# Reading mutations in a minibinder against a GrpB family protein

The starting design is a helical minibinder of 86 residues that lies across helices and loops of a bacterial GrpB family protein. All structures and binding effects here are computer predictions, not measurements.

Target sequence: MEPSPRRVLQAVSDASARDWALIAARRGGGHEMGATPDKVAALLDTTRALDGIGAPHALIGGVAVGIHSGVPRATADTDIAVMSTFERAVIVQALTKAAFRLTGEFAHSANFRHPSGEPVQLVFDVAFDAMIGRAERFPIGTADVRIVRKADLIAMKERAAADPSRPRSKALRDRADVELLRGDVPDPDEGW

Starting design: MSEKQKKKEKKAKALIKLILRNGMEIFEDEGFLNLYEMVSKGASLEEIEKAVKEFQKSAPPEDIDLNEYLKILLEKVQLYIKKVNQ

Modelled complex:
């Protein structure tokens, strides 16, 4: 039986917490001092805040890779694409009201910290708008979380990896994610 | 090499690539990217083991976290070589 999206999300959260101790020590803290990272809570709280203002959105990035592949892997951010035409000031206000802290704003993204210390990145790029419209709903806890389709995630990563201007490290990460999404990673405890 | 050993070797390489993918995320060190490409291009497990040992030698001794991660990676590669050869 394939694991449920909630179980995969929890496993991604647990794997990330183990690996984040290494990242925090190396980089002086990807999470706030004393916080216990909780990607499940961060995702659900972000989803609720965006739903509350009617902002179309979808989960992307490493958490989406984990859910679609069934294979948890370390990821720093919870990445959520938001419809590019939605007013950013309204989004920032909604997340701030939900106790997120804005930590940075850029041309196509805004970074937040969830009260658990989890970093959350919202992406405001027109390139995601069609994918948001096609996103699938997954019941996770008390929320319906919208997740970009697996095929859209693969196509986006393949296009990015093929772009000659993309840094080599990012292109390789995209190719590795495509391999996970295509189901090429076996169970470590079976088939020896 | 038998079909059973080829299947085990493919499994070992897939698991090594997952460890390398996580290393890329944690450290952003080109050593992990280079190893990932090497495995993708068909390097043998023995070639991978040798390359991991070279990566260990190049890691700054004061980077405790990187050295521990590479130790775990090497142990897994050596374990998988043993399992493939059973």
């Amino acid at each position: 039986m394939e694991p449920s999206p909630r179980r995969v999300l929890q496993a991604v959260s647990d794997a990330s917490a183990r690996d984040w101790a290494l990242i925090a020590a190396r980089r002086g803290g990807g999470h706030e001092m004393g916080a216990t990272p909780d990607k499940v809570a961060a995702l659900l709280d972000t989803t609720r805040a965006l739903d509350g203002i009617g902002a179309p959105h979808a989960l992307i990035g490493g958490v989406a890779v984990g859910i679609h592949s069934g294979v948890p892997r370390a990821t720093a951010d919870t990445d959520i694409a938001v419809m590019s035409t939605f007013e950013r000031a309204v989004i920032v206000q909604a997340l701030t009201k939900a106790a997120f802290r804005l930590t940075g704003e850029f041309a196509h993204s805004a970074n937040f910290r969830h009260p658990s210390g989890e970093p959350v990145q919202l992406v405001f790029d027109v390139a995601f708008d069609a994918m948001i419209g096609r996103a699938e709903r997954f019941p996770i806890g008390t929320a319906d979380v919208r997740i970009v389709r697996k095929a859209d995630l693969i196509a986006m990563k393949e296009r990015a990896a093929a772009d000659p201007s993309r840094p080599r490290s990012k292109a390789l990460r995209d190719r590795a994610d495509v391999e996970l999404l295509r189901g090429d990673v076996p169970d470590p405890d079976e088939g020896w | 090499m038998s079909e059973k050993q080829k299947k085990k070797e493919k499994k070992a390489k897939a698991l090594i690539k997952l460890i390398l993918r996580n290393g890329m995320e944690i450290f952003e060190d080109e050593g992990f990217l280079n190893l990932y490409e090497m495995v993708s291009k068909g390097a043998s497990l023995e070639e991978i083991e040798k390359a991991v040992k070279e990566f260990q030698k190049s890691a700054p001794p004061e980077d405790i976290d990187l050295n521990e991660y590479l130790k775990i990676l090497l142990e897994k590669v050596q374990l998988y070589i043993k399992k493939v050869n059973q």

Binder helix 1 runs from the target's Pro186–Trp192 tail, past its Arg73–Ala76 loop, to its helix bearing Leu22 and Arg26. Helix 2 faces the target's Arg168–Glu179 stretch, and helix 4 reaches target Leu22 and Trp192. Mutations are always in the binder, and each variant is built from and compared with the baseline, the best design so far.

## 1. Y36A and K83R

Q: Does combining Y36A and K83R raise predicted binding?

A: It doesn't; it lowers it sharply. Binder Tyr36 in helix 2 rests on target Ala176 and hydrogen-bonds to Glu179, while binder Lys83 in helix 4 touches target Trp192. Alanine could not replace tyrosine's ring or hydroxyl, but the variant cannot be placed reliably, and neither mutation is tested alone.

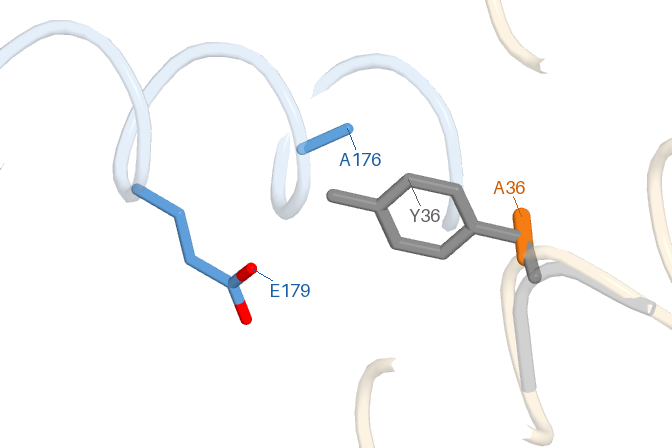
Y36A beside target Ala176 and Glu179, with the old side chain gray, the new one orange and target residues blue. Dashes in these pictures mark polar contacts in a single prediction; the text counts only contacts that most of the models share.

## 2. D65F and Y80L

Q: Do D65F and Y80L improve modelled binding?

A: No, they make it worse. In binder helix 4, Phe65 meets target Ala25 and Arg26, whereas Asp65 met Leu22. Binder Leu80 keeps tyrosine's contact with target Trp192, but binder Ala12 loses that ring and Glu28 stops leaning on target Arg27. Either mutation could be responsible.

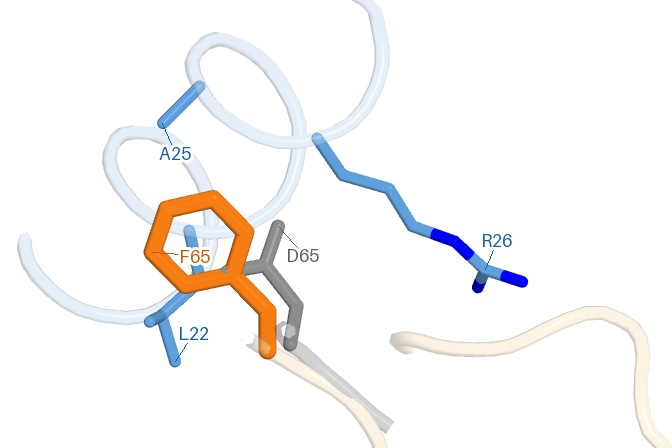
D65F with target Leu22, Ala25 and Arg26.

## 3. F27L and E28I

Q: How do F27L and E28I affect computed affinity?

A: There is no discernible effect, so the baseline stays. At the end of helix 1, binder Phe27 lies against target Arg26, and neighboring Glu28 forms a salt bridge with target Arg27. Neither replacement holds a steady contact. These contacts may be dispensable, or a new bridge from binder Glu25 to target Arg173 may compensate.

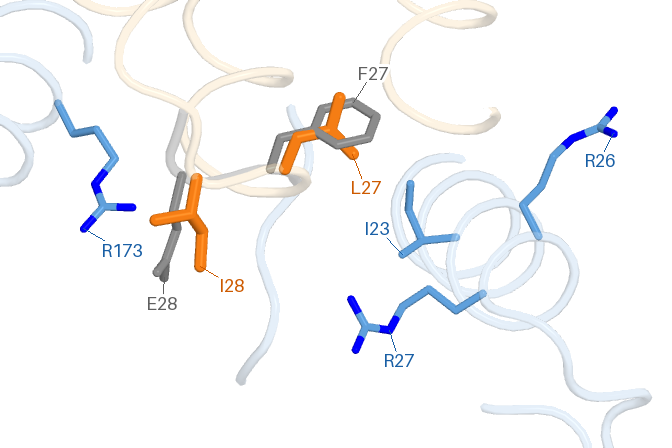
F27L and E28I with target Ile23, Arg26, Arg27 and Arg173.

## 4. K11I and K17N

Q: Are K11I and K17N any cause for worry?

A: Yes, binding is predicted to worsen. In helix 1, binder Lys11 hydrogen-bonds to the target backbone at Asp187 and Glu190. Isoleucine still touches target Pro186 and Trp192 but cannot donate those bonds. Binder Asn17 scarcely reaches target Glu179, the salt-bridge partner of Lys17. Both polar losses plausibly contribute.

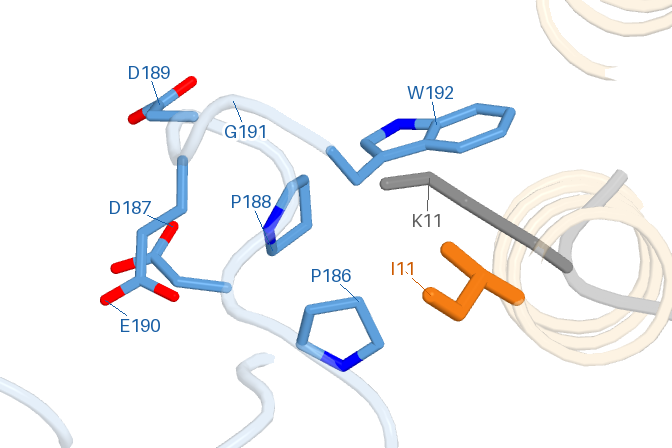
K11I with the target's Pro186–Trp192 tail.

## 5. E25Q

Q: Is the E25Q variant predicted to bind more strongly or more weakly than the baseline?

A: More weakly. Binder Gln25 in helix 1 stays against target Ala74 and Thr75 but lacks glutamate's hydrogen bond to the Ala76 backbone. Binder Asn22 and Met24 also lose hydrogen bonds, suggesting that the carboxylate helps seat this whole stretch.

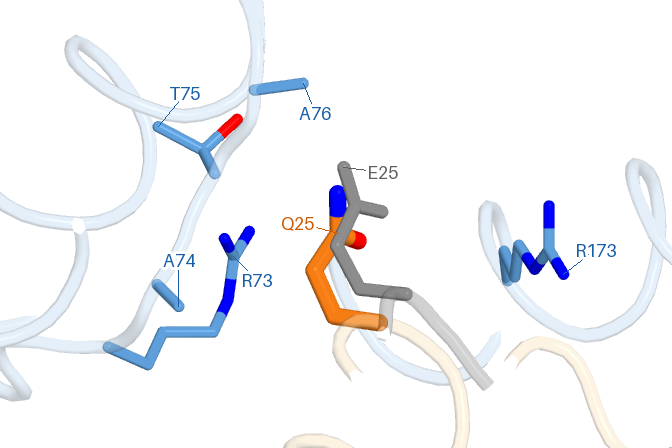
E25Q with target Arg73–Ala76 and Arg173.

## 6. L15F

Q: Does L15F raise computed binding?

A: It doesn't; it lowers it. Binder Leu15 in helix 1 nestles against target Pro186 and Pro188, while phenylalanine trades Pro186 for Trp192. Binder Lys11 loses its bonds to the target backbone, so the larger ring may displace the tail.

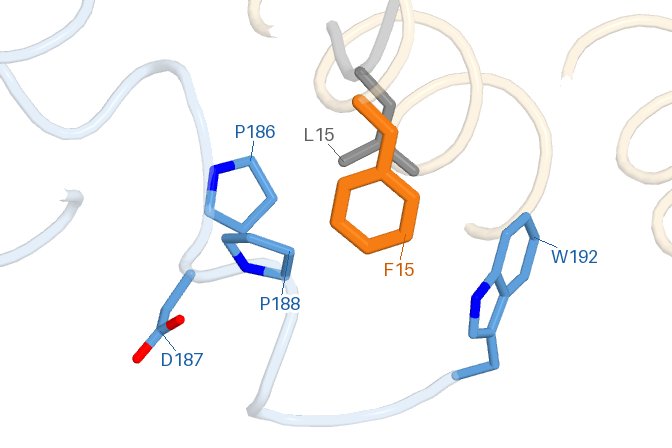
L15F with target Pro186, Asp187, Pro188 and Trp192.

## 7. I26W and I72Y

Q: Do I26W and I72Y improve predicted binding?

A: Yes, and both enter the baseline. Binder Ile26 in helix 1 touches target Asp19, Leu22 and Ile23. Tryptophan leaves Leu22, adds Ser16, Ala74 and Ala76, and hydrogen-bonds to Asp19. In helix 4, binder Tyr72 now covers target Leu22, whereas Ile72 had no lasting contact. Broader coverage may explain the gain, but the credit cannot be divided.

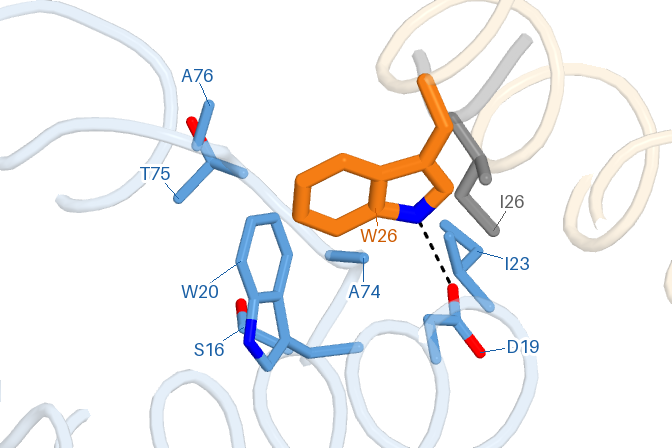
I26W with target Ser16, Asp19, Trp20, Ile23 and Ala74–Ala76.

## 8. N22Q

Q: What does N22Q do to modelled affinity?

A: It decreases greatly. Binder Gln22 in helix 1 touches target Ala74 and bonds to its backbone just as asparagine does, so its own contacts don't explain the drop. The longer side chain may shift the helix, since binder Leu18 loses target Val71 and Arg73, and binder Met24 loses target Leu172.

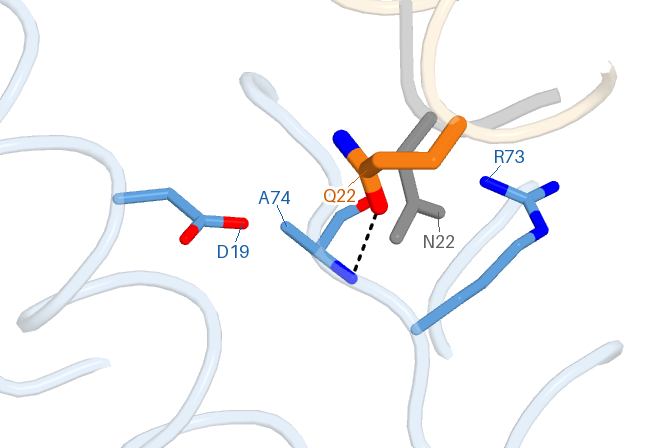
N22Q with target Asp19, Arg73 and Ala74.

## 9. R21A and E68V

Q: Is there reason for concern about R21A and E68V?

A: Yes, predicted binding is far worse. Despite nearby positive charges on target Arg73 and Arg173, binder Arg21 in helix 1 lies against both and forms a salt bridge with target Asp177. Alanine only grazes target Ala176. In helix 4, binder Val68 touches target Leu22 and Arg26 but gives up glutamate's bridge to Arg26. Either lost charge pair could matter.

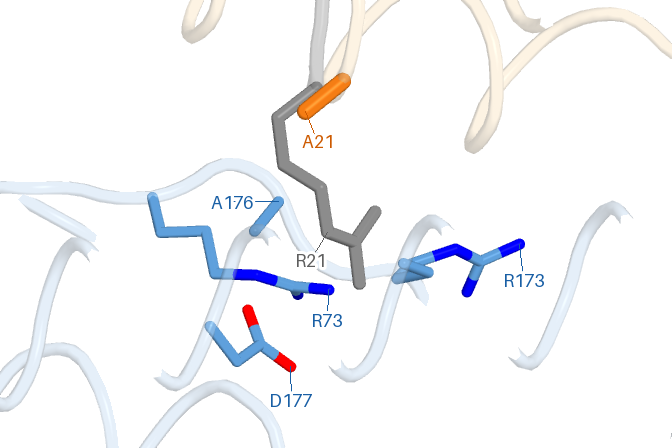
R21A with target Arg73, Arg173, Ala176 and Asp177.

## 10. L15F and N34M

Q: With L15F and N34M, is a stronger or a weaker binder expected?

A: A weaker one. Binder Phe15 keeps target Trp192 but loses Pro186 and Pro188, and binder Lys11 again loses its bond to target Asp187. In helix 2, binder Met34 forfeits asparagine's hydrogen bond to target Arg168. Since L15F was already unfavorable alone, the effect of N34M is uncertain.

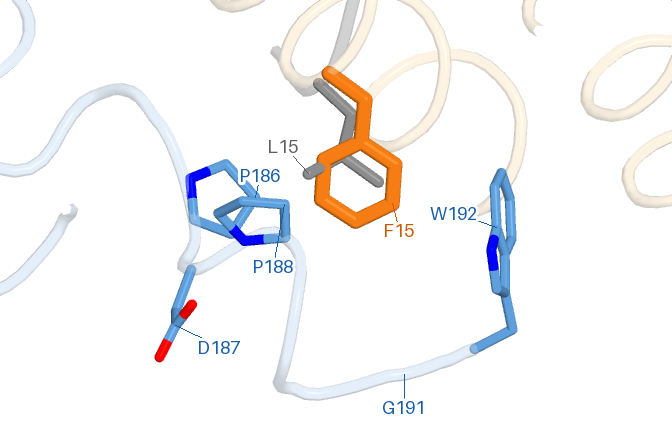
L15F with target Pro186–Pro188, Gly191 and Trp192.

## 11. K11R

Q: Does K11R raise predicted binding?

A: It doesn't; predicted binding is flat, and lysine stays. Binder Arg11 preserves the backbone bonds to target Asp187 and Glu190, adding a bond to the Pro188 backbone and a salt bridge with Glu190. Either positive donor seems to serve, and extra contacts bring no clear benefit.

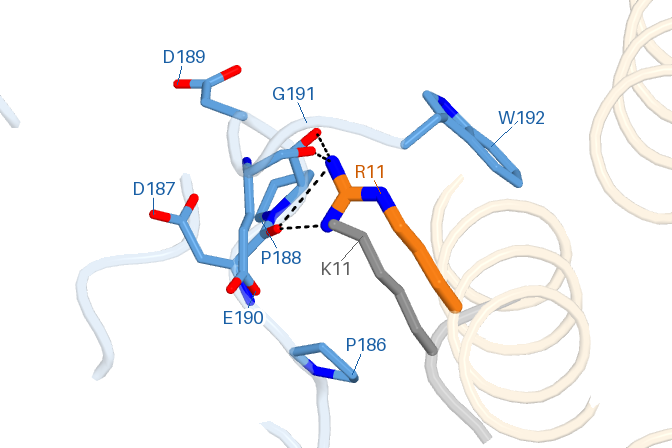
K11R with the target's Pro186–Trp192 tail.

## 12. E37Y

Q: Does E37Y improve computed binding?

A: No, it makes it much worse. Binder Glu37 in helix 2 pairs with target Arg168 and rests against Leu172, whereas tyrosine finds no steady partner. Binder Met24 and Tyr36 also lose target Leu172, suggesting that the salt bridge anchors the surrounding patch.

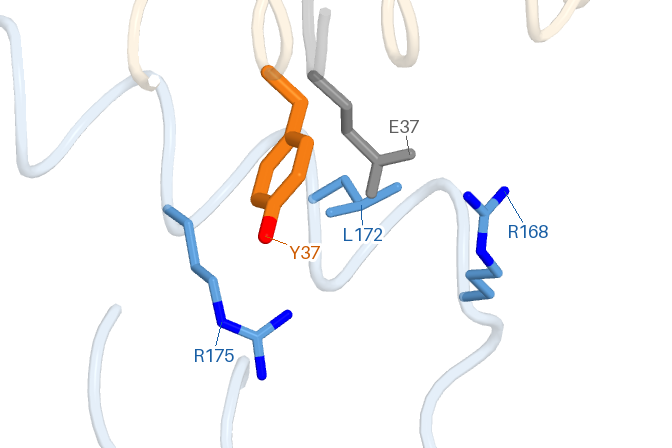
E37Y with target Arg168, Leu172 and Arg175.

## 13. L33D

Q: What is the effect of L33D on predicted affinity?

A: It increases, and Asp33 joins the baseline. Binder Leu33 in helix 2 touches target Arg168, Ser169 and Leu172. Aspartate keeps Ser169 and Leu172 and adds a hydrogen bond to the serine, while binder Arg21 gains a bond to the target's Arg173 backbone. A small acid plausibly suits this polar, arginine-rich surface.

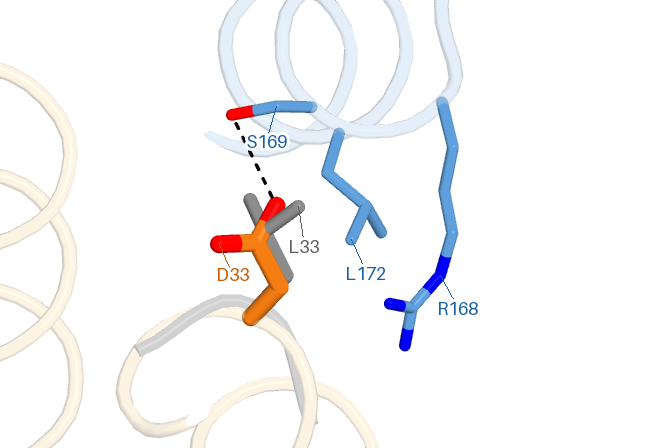
L33D with target Arg168, Ser169 and Leu172.

## 14. L15A

Q: Should L15A be a worry?

A: No, it seems to leave modelled binding alone, and the baseline keeps leucine. Binder Ala15 retains target Pro188 but loses Pro186 and Trp192, while binder Leu18 now reaches Pro188, perhaps compensating. This position appears to tolerate shrinking better than added bulk.

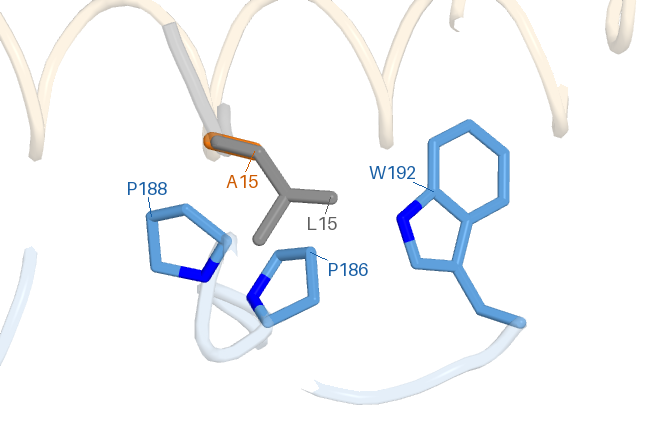
L15A with target Pro186, Pro188 and Trp192.

## 15. W26I and K41N

Q: Do W26I and K41N give a stronger or a weaker predicted binder?

A: A stronger one, and both are kept. Restored binder Ile26 touches only target Leu22 and Ala74, giving up tryptophan's wider coverage and its bond to Asp19. Binder position 41 in helix 2 has no steady target contact with either side chain. The contacts don't explain this gain, though it shows that Trp26 is not required here.

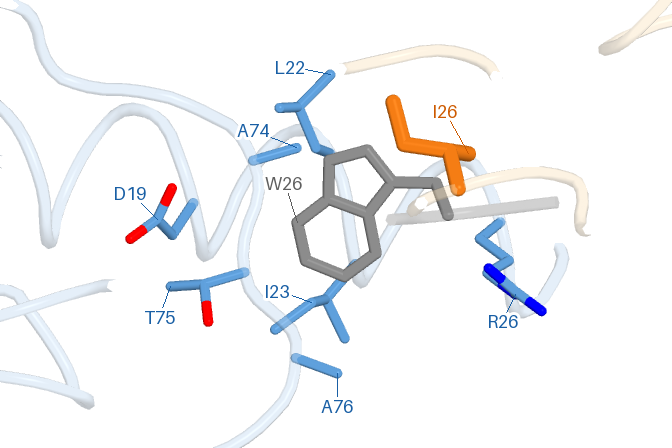
W26I with target Asp19, Leu22, Ile23, Arg26 and Ala74–Ala76.

## What this target wants

Variant 15 is the best overall, with far better predicted binding than the start. Its net mutations are L33D, K41N and I72Y. Only L33D is tested alone, and neither Asn41 nor Tyr72 steadily contacts the target in the confidently modelled final complex.

Final design: MSEKQKKKEKKAKALIKLILRNGMEIFEDEGFDNLYEMVSNGASLEEIEKAVKEFQKSAPPEDIDLNEYLKYLLEKVQLYIKKVNQ

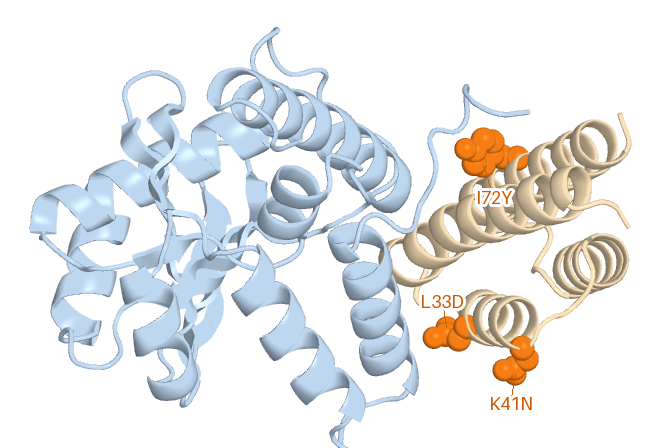
The final complex, with the target pale blue, the binder pale orange and side chains that differ from the start as orange spheres.

The predictions favor an interface carried by binder helices 1 and 2. Helix 1 does best with a positive hydrogen-bond donor at 11 and leucine or alanine at 15, facing the target's tail, and with Asn22 and Glu25 against the target's Ala74–Ala76 loop. Helix 2 does best with acids at 33 and 37, facing target Ser169 and Arg168. Binder Lys17, Arg21 and Tyr36 also look worth keeping, though that evidence comes from paired mutations, while position 26 accepts isoleucine or tryptophan.

The predictions disfavor phenylalanine at binder position 15, glutamine at 22 or 25, and replacing the charged side chains at 11, 21 or 37 with hydrophobic or aromatic ones.